# Mutating a minibinder against a streptococcal acetyltransferase

The target is a GNAT family acetyltransferase from Streptococcus.

Target sequence: MIDQLTVQEYQKEDTKVLPPLYKVLGYSAEKDELQSRLRDILVNPAYGCLVAEKESQILGFIGYAKLYFFVSTAFYYQILALAVSRNPRRQGIATSLMDKVKKIASQDGANDERLAAYAFYQNYVFRQTSLAFCEERRGG

Starting binder: SPGISMTLIGLEVEDLVYFAEAFTKSFAPEVPVEEVLKVAKEILEKAKNNPGPEYIDSVKYKDIKIVISGIAGDKIDLTMALYKN

Predicted complex (target, then binder):
Amino acid sequence: MIDQLTVQEYQKEDTKVLPPLYKVLGYSAEKDELQSRLRDILVNPAYGCLVAEKESQILGFIGYAKLYFFVSTAFYYQILALAVSRNPRRQGIATSLMDKVKKIASQDGANDERLAAYAFYQNYVFRQTSLAFCEERRGG
Amino acid sequence: SPGISMTLIGLEVEDLVYFAEAFTKSFAPEVPVEEVLKVAKEILEKAKNNPGPEYIDSVKYKDIKIVISGIAGDKIDLTMALYKN
């Protein structure tokens, strides 16, 4: 079932087959708009995009970013988008995409088990602080 | 395991549950996935039925904690993060 499933970096030529996957996410995107958006995102090396291909069909993609903590040299990876075709909609495709991100993060040196604690802390604190800050600004 | 979190914005409950399963299997395979999905489904159902508030809970297993949050407006956002001592 997962045999012959490959996960590789997004290439510009992949964009033409991504709009159906964006529709699975509930977003509408034209090919040219999507190509421009992904180009603008991926010019920043902190961002990455992987596609999953099976039998010469792209069936999923994952978008992620590497994030640093300002208060240490620690960093973590955050998954920001994930889409999988509903027809072969199986955990195998999503897990294969996530497994590749896991491997990339580990090879980049994000394999200290306490980095998960930093990632959790930063996400939680940032979200709470950002919500409170926005409410104060809107009120003021 | 590497430091990884996941935030998925504006998806349907069924999709978010599927991706919560994949996240657990990939990043915390030692955790019984059924326990994670029970909590995730509860959070997503609460968020869908009563939009606006953020719902947060966690699953603890041995030295691993998975924090799960959900918030709904027009659509539903899910965040999952791992914590390991």

All structures and binding effects here are computed rather than measured, and may be mistaken.

## D15Q, A22F and E54Y

Q: The binder's D15 forms salt bridges with target R86 and R89, its A22 touches target A94 and M98, and its E54 pairs with target R127. What follows from D to Q at position 15, A to F at 22 and E to Y at 54?

A: The mutant comes out far behind in the prediction, so the starting binder remains the parent. No reliable pose emerges. Lost charge pairs or crowding at position 22 could be responsible.

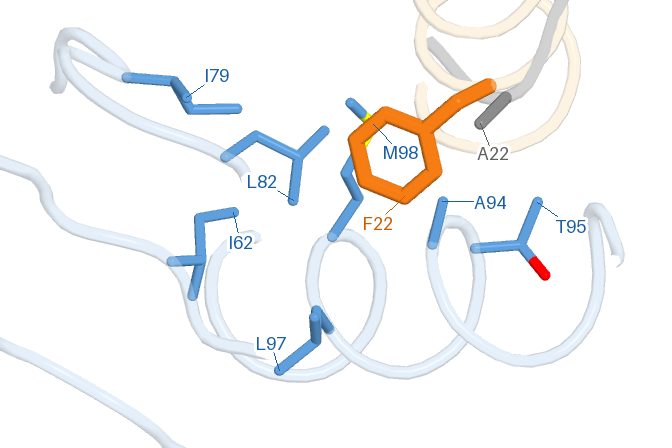
A22F on the parent's pose near target A94 and M98, with the old side chain gray, the new one orange and target residues blue. In every panel, a dashed line is a polar contact in that particular model; the text follows the consensus of the predictions, so the two can differ.

## P2K

Q: The binder's loop residue P2 rests against target K102 and A105. How does P to K at position 2 fare?

A: The modelled interaction gets much weaker, and the binder's placement becomes uncertain. Lysine may loosen a loop that proline stiffens, or repel target K102.

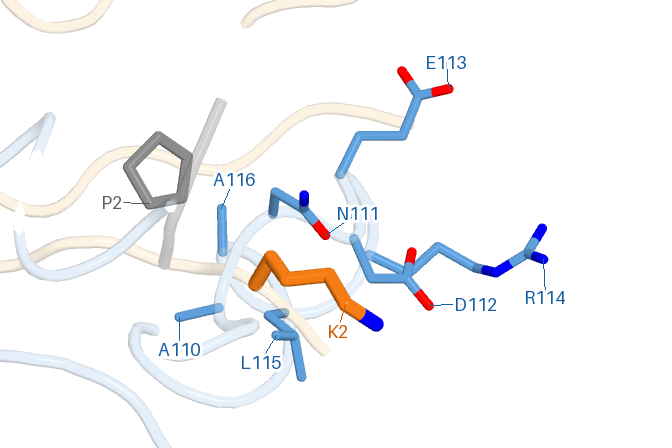
P2K on the parent's pose, with target A110, D112 and E113.

## F19I, V67D and L82F

Q: Binder F19 contacts target L82, V84 and A94. Binder V67 meets target F120, while binder L82 grazes target A116 and F120. What about F to I at position 19, V to D at 67 and L to F at 82?

A: This mutant falls behind in the prediction. In a shifted pose, I19 keeps only target L82, and the other two lack lasting contacts. A charge facing the target's aromatic F120 is one plausible cost.

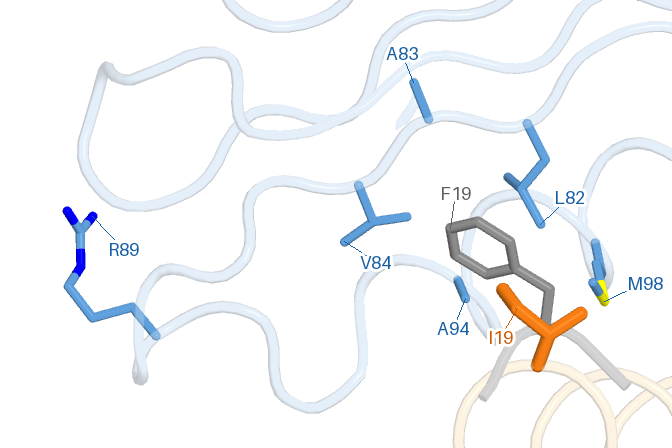
F19I with target L82, V84 and A94.

## A81R, L82W and K84Y

Q: On the binder's last strand, A81 and L82 brush target F120, and K84 pairs with target E113. What comes of A to R at position 81, L to W at 82 and K to Y at 84?

A: The modelled interaction weakens. R81 reaches target L131, but W82 and Y84 find no regular partner. The binder moves, and its G3 loses backbone hydrogen bonds to target Y77 and A110, probably compounding the missing salt bridge.

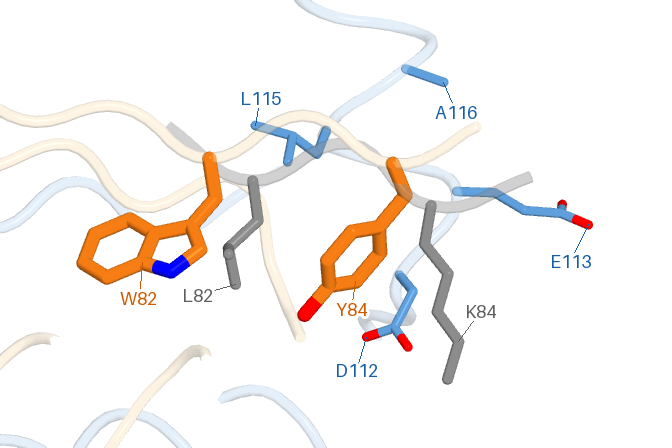
K84Y and L82W with target E113 and A116.

## L8A, L11F and E14R

Q: Binder L8, on the first strand, sits against target A81 and L82, while binder L11 and E14 have no consistent contacts. What happens with L to A at position 8, L to F at 11 and E to R at 14?

A: The prediction puts the mutant far behind, without a dependable pose. Alanine may leave a hydrophobic gap, though the other mutations could matter as much.

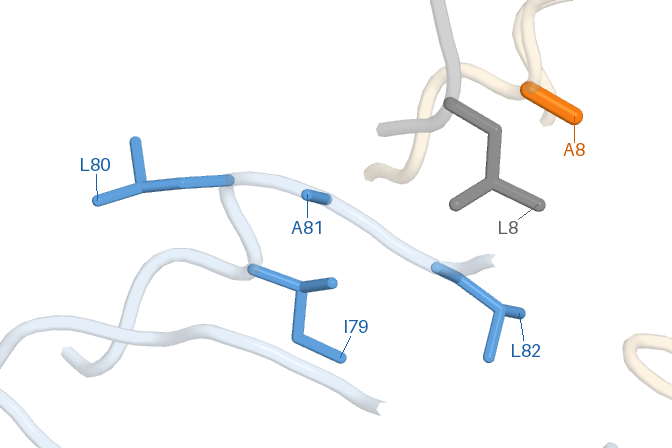
L8A with target A81 and L82.

## I4E and F27I

Q: Binder I4 skims target Y77, and binder F27 nestles against target I79, M98 and K102. How do I to E at position 4 and F to I at 27 fare?

A: The modelled interaction is much weaker, and no trustworthy pose results. Adding charge and removing a ring may both disrupt this largely nonpolar patch.

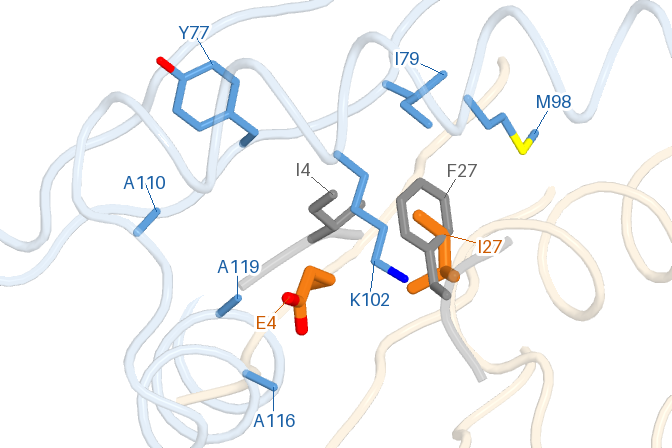
F27I and I4E on the parent's pose, with target Y77, I79 and M98.

## L11V

Q: L11 lies in a binder loop without any persistent target contact. What does L to V at position 11 do?

A: It leaves the mutant far behind in the prediction, with no clear placement. The contacts do not explain this, although valine's branching near the backbone might strain the loop.

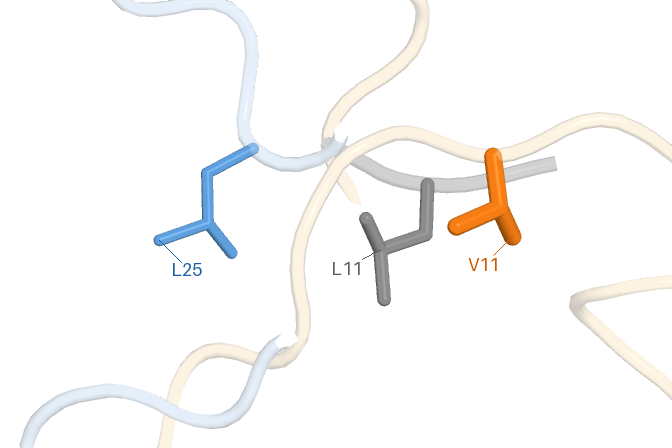
L11V beside target L25.

## P2D and F23W

Q: Binder P2 touches target K102 and A105, and binder F23 leans on target M98. What follows from P to D at position 2 and F to W at 23?

A: The modelled interaction gets far weaker. D2 retains target K102 and hydrogen-bonds to target S106. W23 still meets target M98, but binder M6 no longer does. Both proline replacements fare badly, hinting that rigidity matters, though tryptophan's bulk may contribute here.

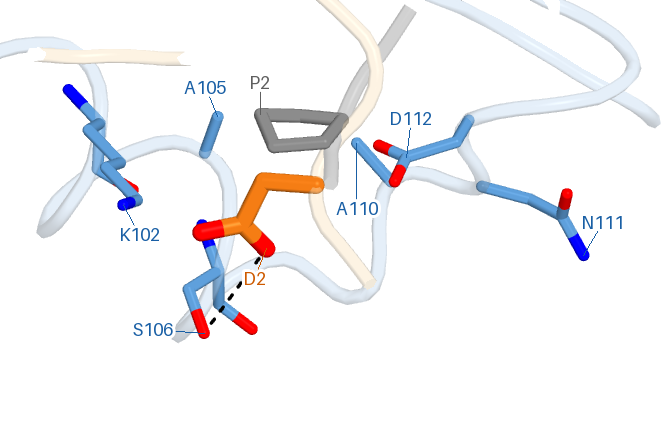
P2D with target K102, A105 and S106.

## M6A and Y18E

Q: Binder M6 contacts target I79 and M98. Binder Y18 lies against target V84, R89 and A94 and hydrogen-bonds to the target's R90 backbone. What about M to A at position 6 and Y to E at 18?

A: The pair comes out behind in the prediction. The pose shifts, A6 keeps only target I79, and E18 forms a salt bridge with target R89. That bridge apparently cannot replace the lost packing.

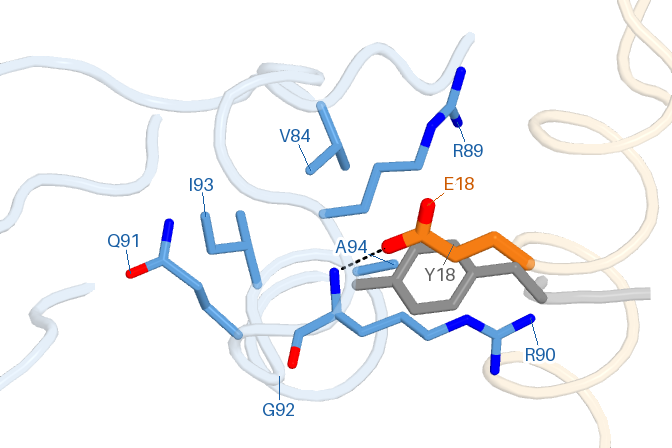
Y18E with target V84, R89 and A94.

## D15I

Q: D15, in the binder's first helix, pairs with target R86 and R89. What is the effect of D to I at position 15?

A: Mutant and parent finish about level in the prediction, and the parent stays. I15 only grazes target V24, suggesting that these salt bridges are dispensable.

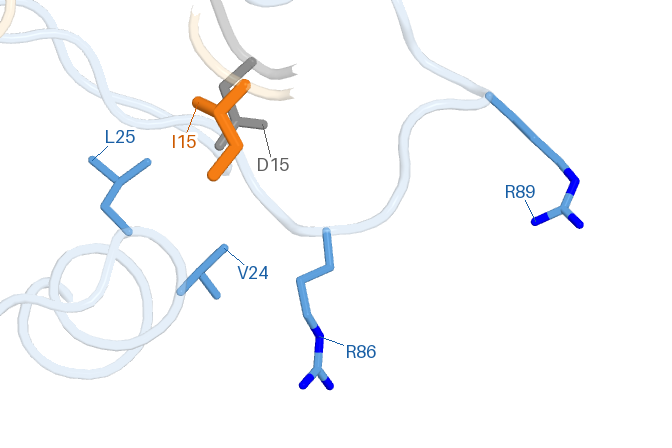
D15I with target V24, R86 and R89.

## S26V

Q: Binder S26 touches target M98 and hydrogen-bonds with target T95, D99 and K102. How does S to V at position 26 fare?

A: The modelled interaction gets stronger, and this mutant becomes the parent. V26 packs against all four residues and keeps the backbone hydrogen bond to target K102. Filling the space between the helices probably outweighs serine's polar bonds, for which water competes.

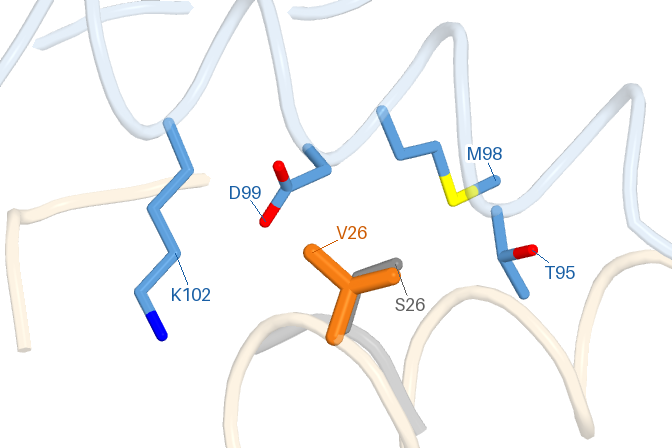
S26V with target T95, M98, D99 and K102.

## L11S and D15L

Q: In this parent, L11 still lacks a target partner, and D15 pairs with target R86. What comes of L to S at position 11 and D to L at 15?

A: The mutant comes out ahead in the prediction, and both mutations carry forward. S11 hydrogen-bonds to the backbone of target L25, and L15 brushes target V24. As the pose adjusts, binder E12 takes over target R86 and binder K75 bonds to target G26. Anchoring this region may explain the gain, but neither mutation is tested alone.

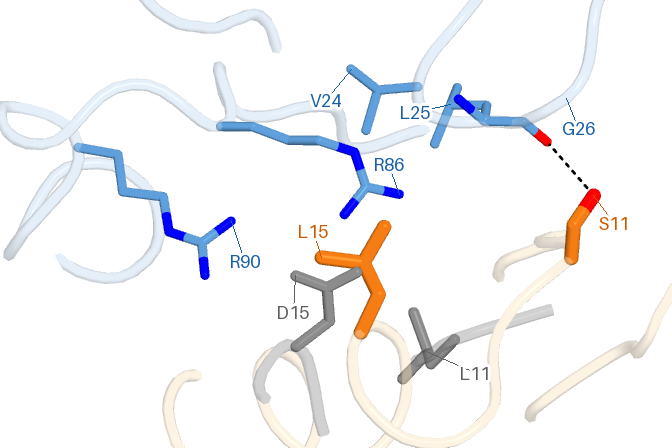
D15L and L11S with target V24, L25 and R86.

## G10Q and P53K

Q: Binder G10 lightly touches target L25, and the binder's loop residue P53 makes no lasting contact. What happens with G to Q at position 10 and P to K at 53?

A: The modelled interaction is essentially unchanged, so the parent stays. Q10 packs against target L25 and bonds to the backbone of target L82, while K53 remains free. Binder S11 loses a hydrogen bond to target L25, perhaps cancelling the benefit.

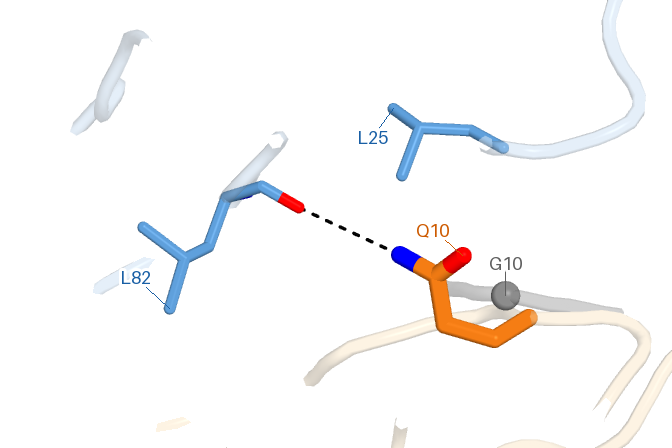
G10Q with target L25 and L82.

## G10Q, F19A and P53K

Q: Binder F19 sits against target L82, V84 and A94. What if F to A at position 19 joins G to Q at 10 and P to K at 53?

A: The prediction puts this mutant ahead, and it becomes the parent. Since the other two mutations are neutral together, alanine makes the difference in this setting. A19 only skims target L82 and M98, but the binder resettles: its G3 bonds to target A110, its I9 bonds to target Y27, and its Y18 meets target V84. A smaller side chain may let these neighbours seat better.

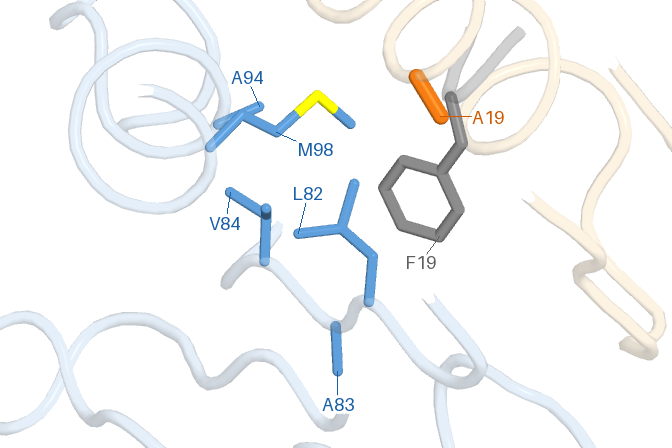
F19A with target L82, V84, A94 and M98.

## I9N, Y18E and A19F

Q: The backbone of binder I9 bonds to target Y27. Binder Y18 packs against target V84 and A94 and bonds to the target backbone, while binder A19 skims target L82 and M98. What follows from I to N at position 9, Y to E at 18 and A to F at 19?

A: The modelled interaction gets weaker, and the parent is kept. N9 adds a hydrogen bond to target Y27, E18 pairs with target R90, and F19 regains its former contacts, but binder S11 loses its bonds to target L25. That loss, the missing tyrosine or the restored bulk could each contribute.

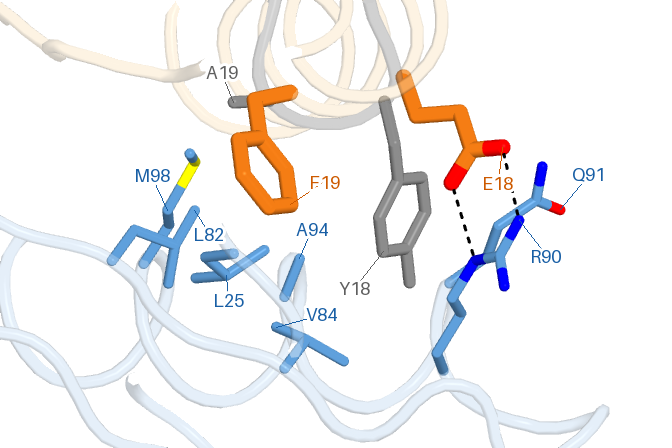
Y18E and A19F with target L82, V84, R90 and A94.

## E54L and Y83F

Q: Binder E54 forms a salt bridge with target R127, and binder Y83 rests on target A117. How do E to L at position 54 and Y to F at 83 fare?

A: The prediction is roughly a tie, and neither mutation is kept. L54 packs against target Y124 and R127, perhaps compensating for the salt bridge. F83 still meets target A117, suggesting that the hydroxyl adds little.

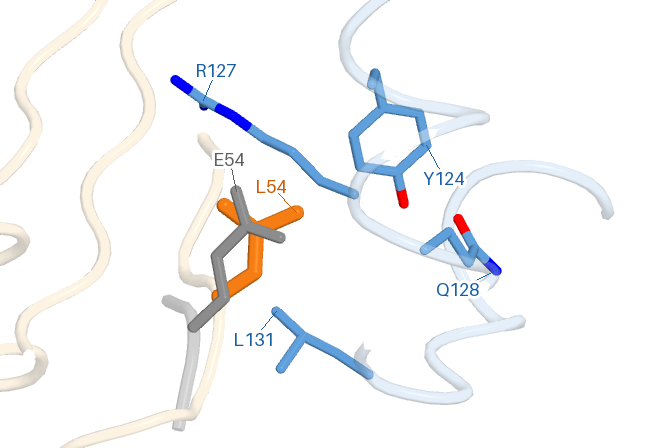
E54L with target Y124 and R127.

## L11S, D15L, S26V, G10Q, F19A and P53K together

The best design carries these six mutations and comes out far ahead of the starting binder in the prediction, with a confidently modelled interface.

Final binder: SPGISMTLIQSEVELLVYAAEAFTKVFAPEVPVEEVLKVAKEILEKAKNNPGKEYIDSVKYKDIKIVISGIAGDKIDLTMALYKN

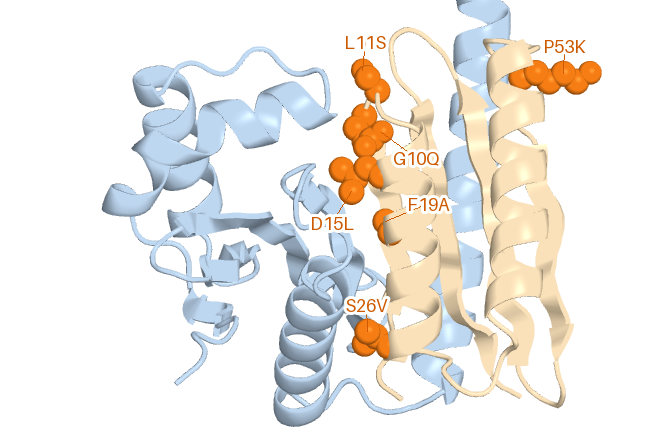
The whole final complex, with the target pale blue, the binder pale orange and side chains that differ from the start as orange spheres.

The predictions favor a binder whose first strand pairs its backbone with target Y77 and I79, preceded by proline at position 2. Nonpolar side chains at binder positions 4, 6, 8, 23 and 27 cover the patch around target I79, L82 and M98. Along the binder's helix, they favor tyrosine at 18, small residues at 19 and 22, and valine at 26, while serine at 11 reaches the backbone of target L25. Binder I56, V67, A81 and Y83 offer a second packing surface to target A117, F120 and Y124, flanked by salt bridges to target E113 and R127.

Charge at binder positions 15 and 54 appears optional. The clearest things to avoid are lysine at 2 and valine at 11. Acidic residues at 4, 18 or 67 and extra bulk at 22 or 23 also look unfavorable in the predictions, though that evidence comes only from combined mutations.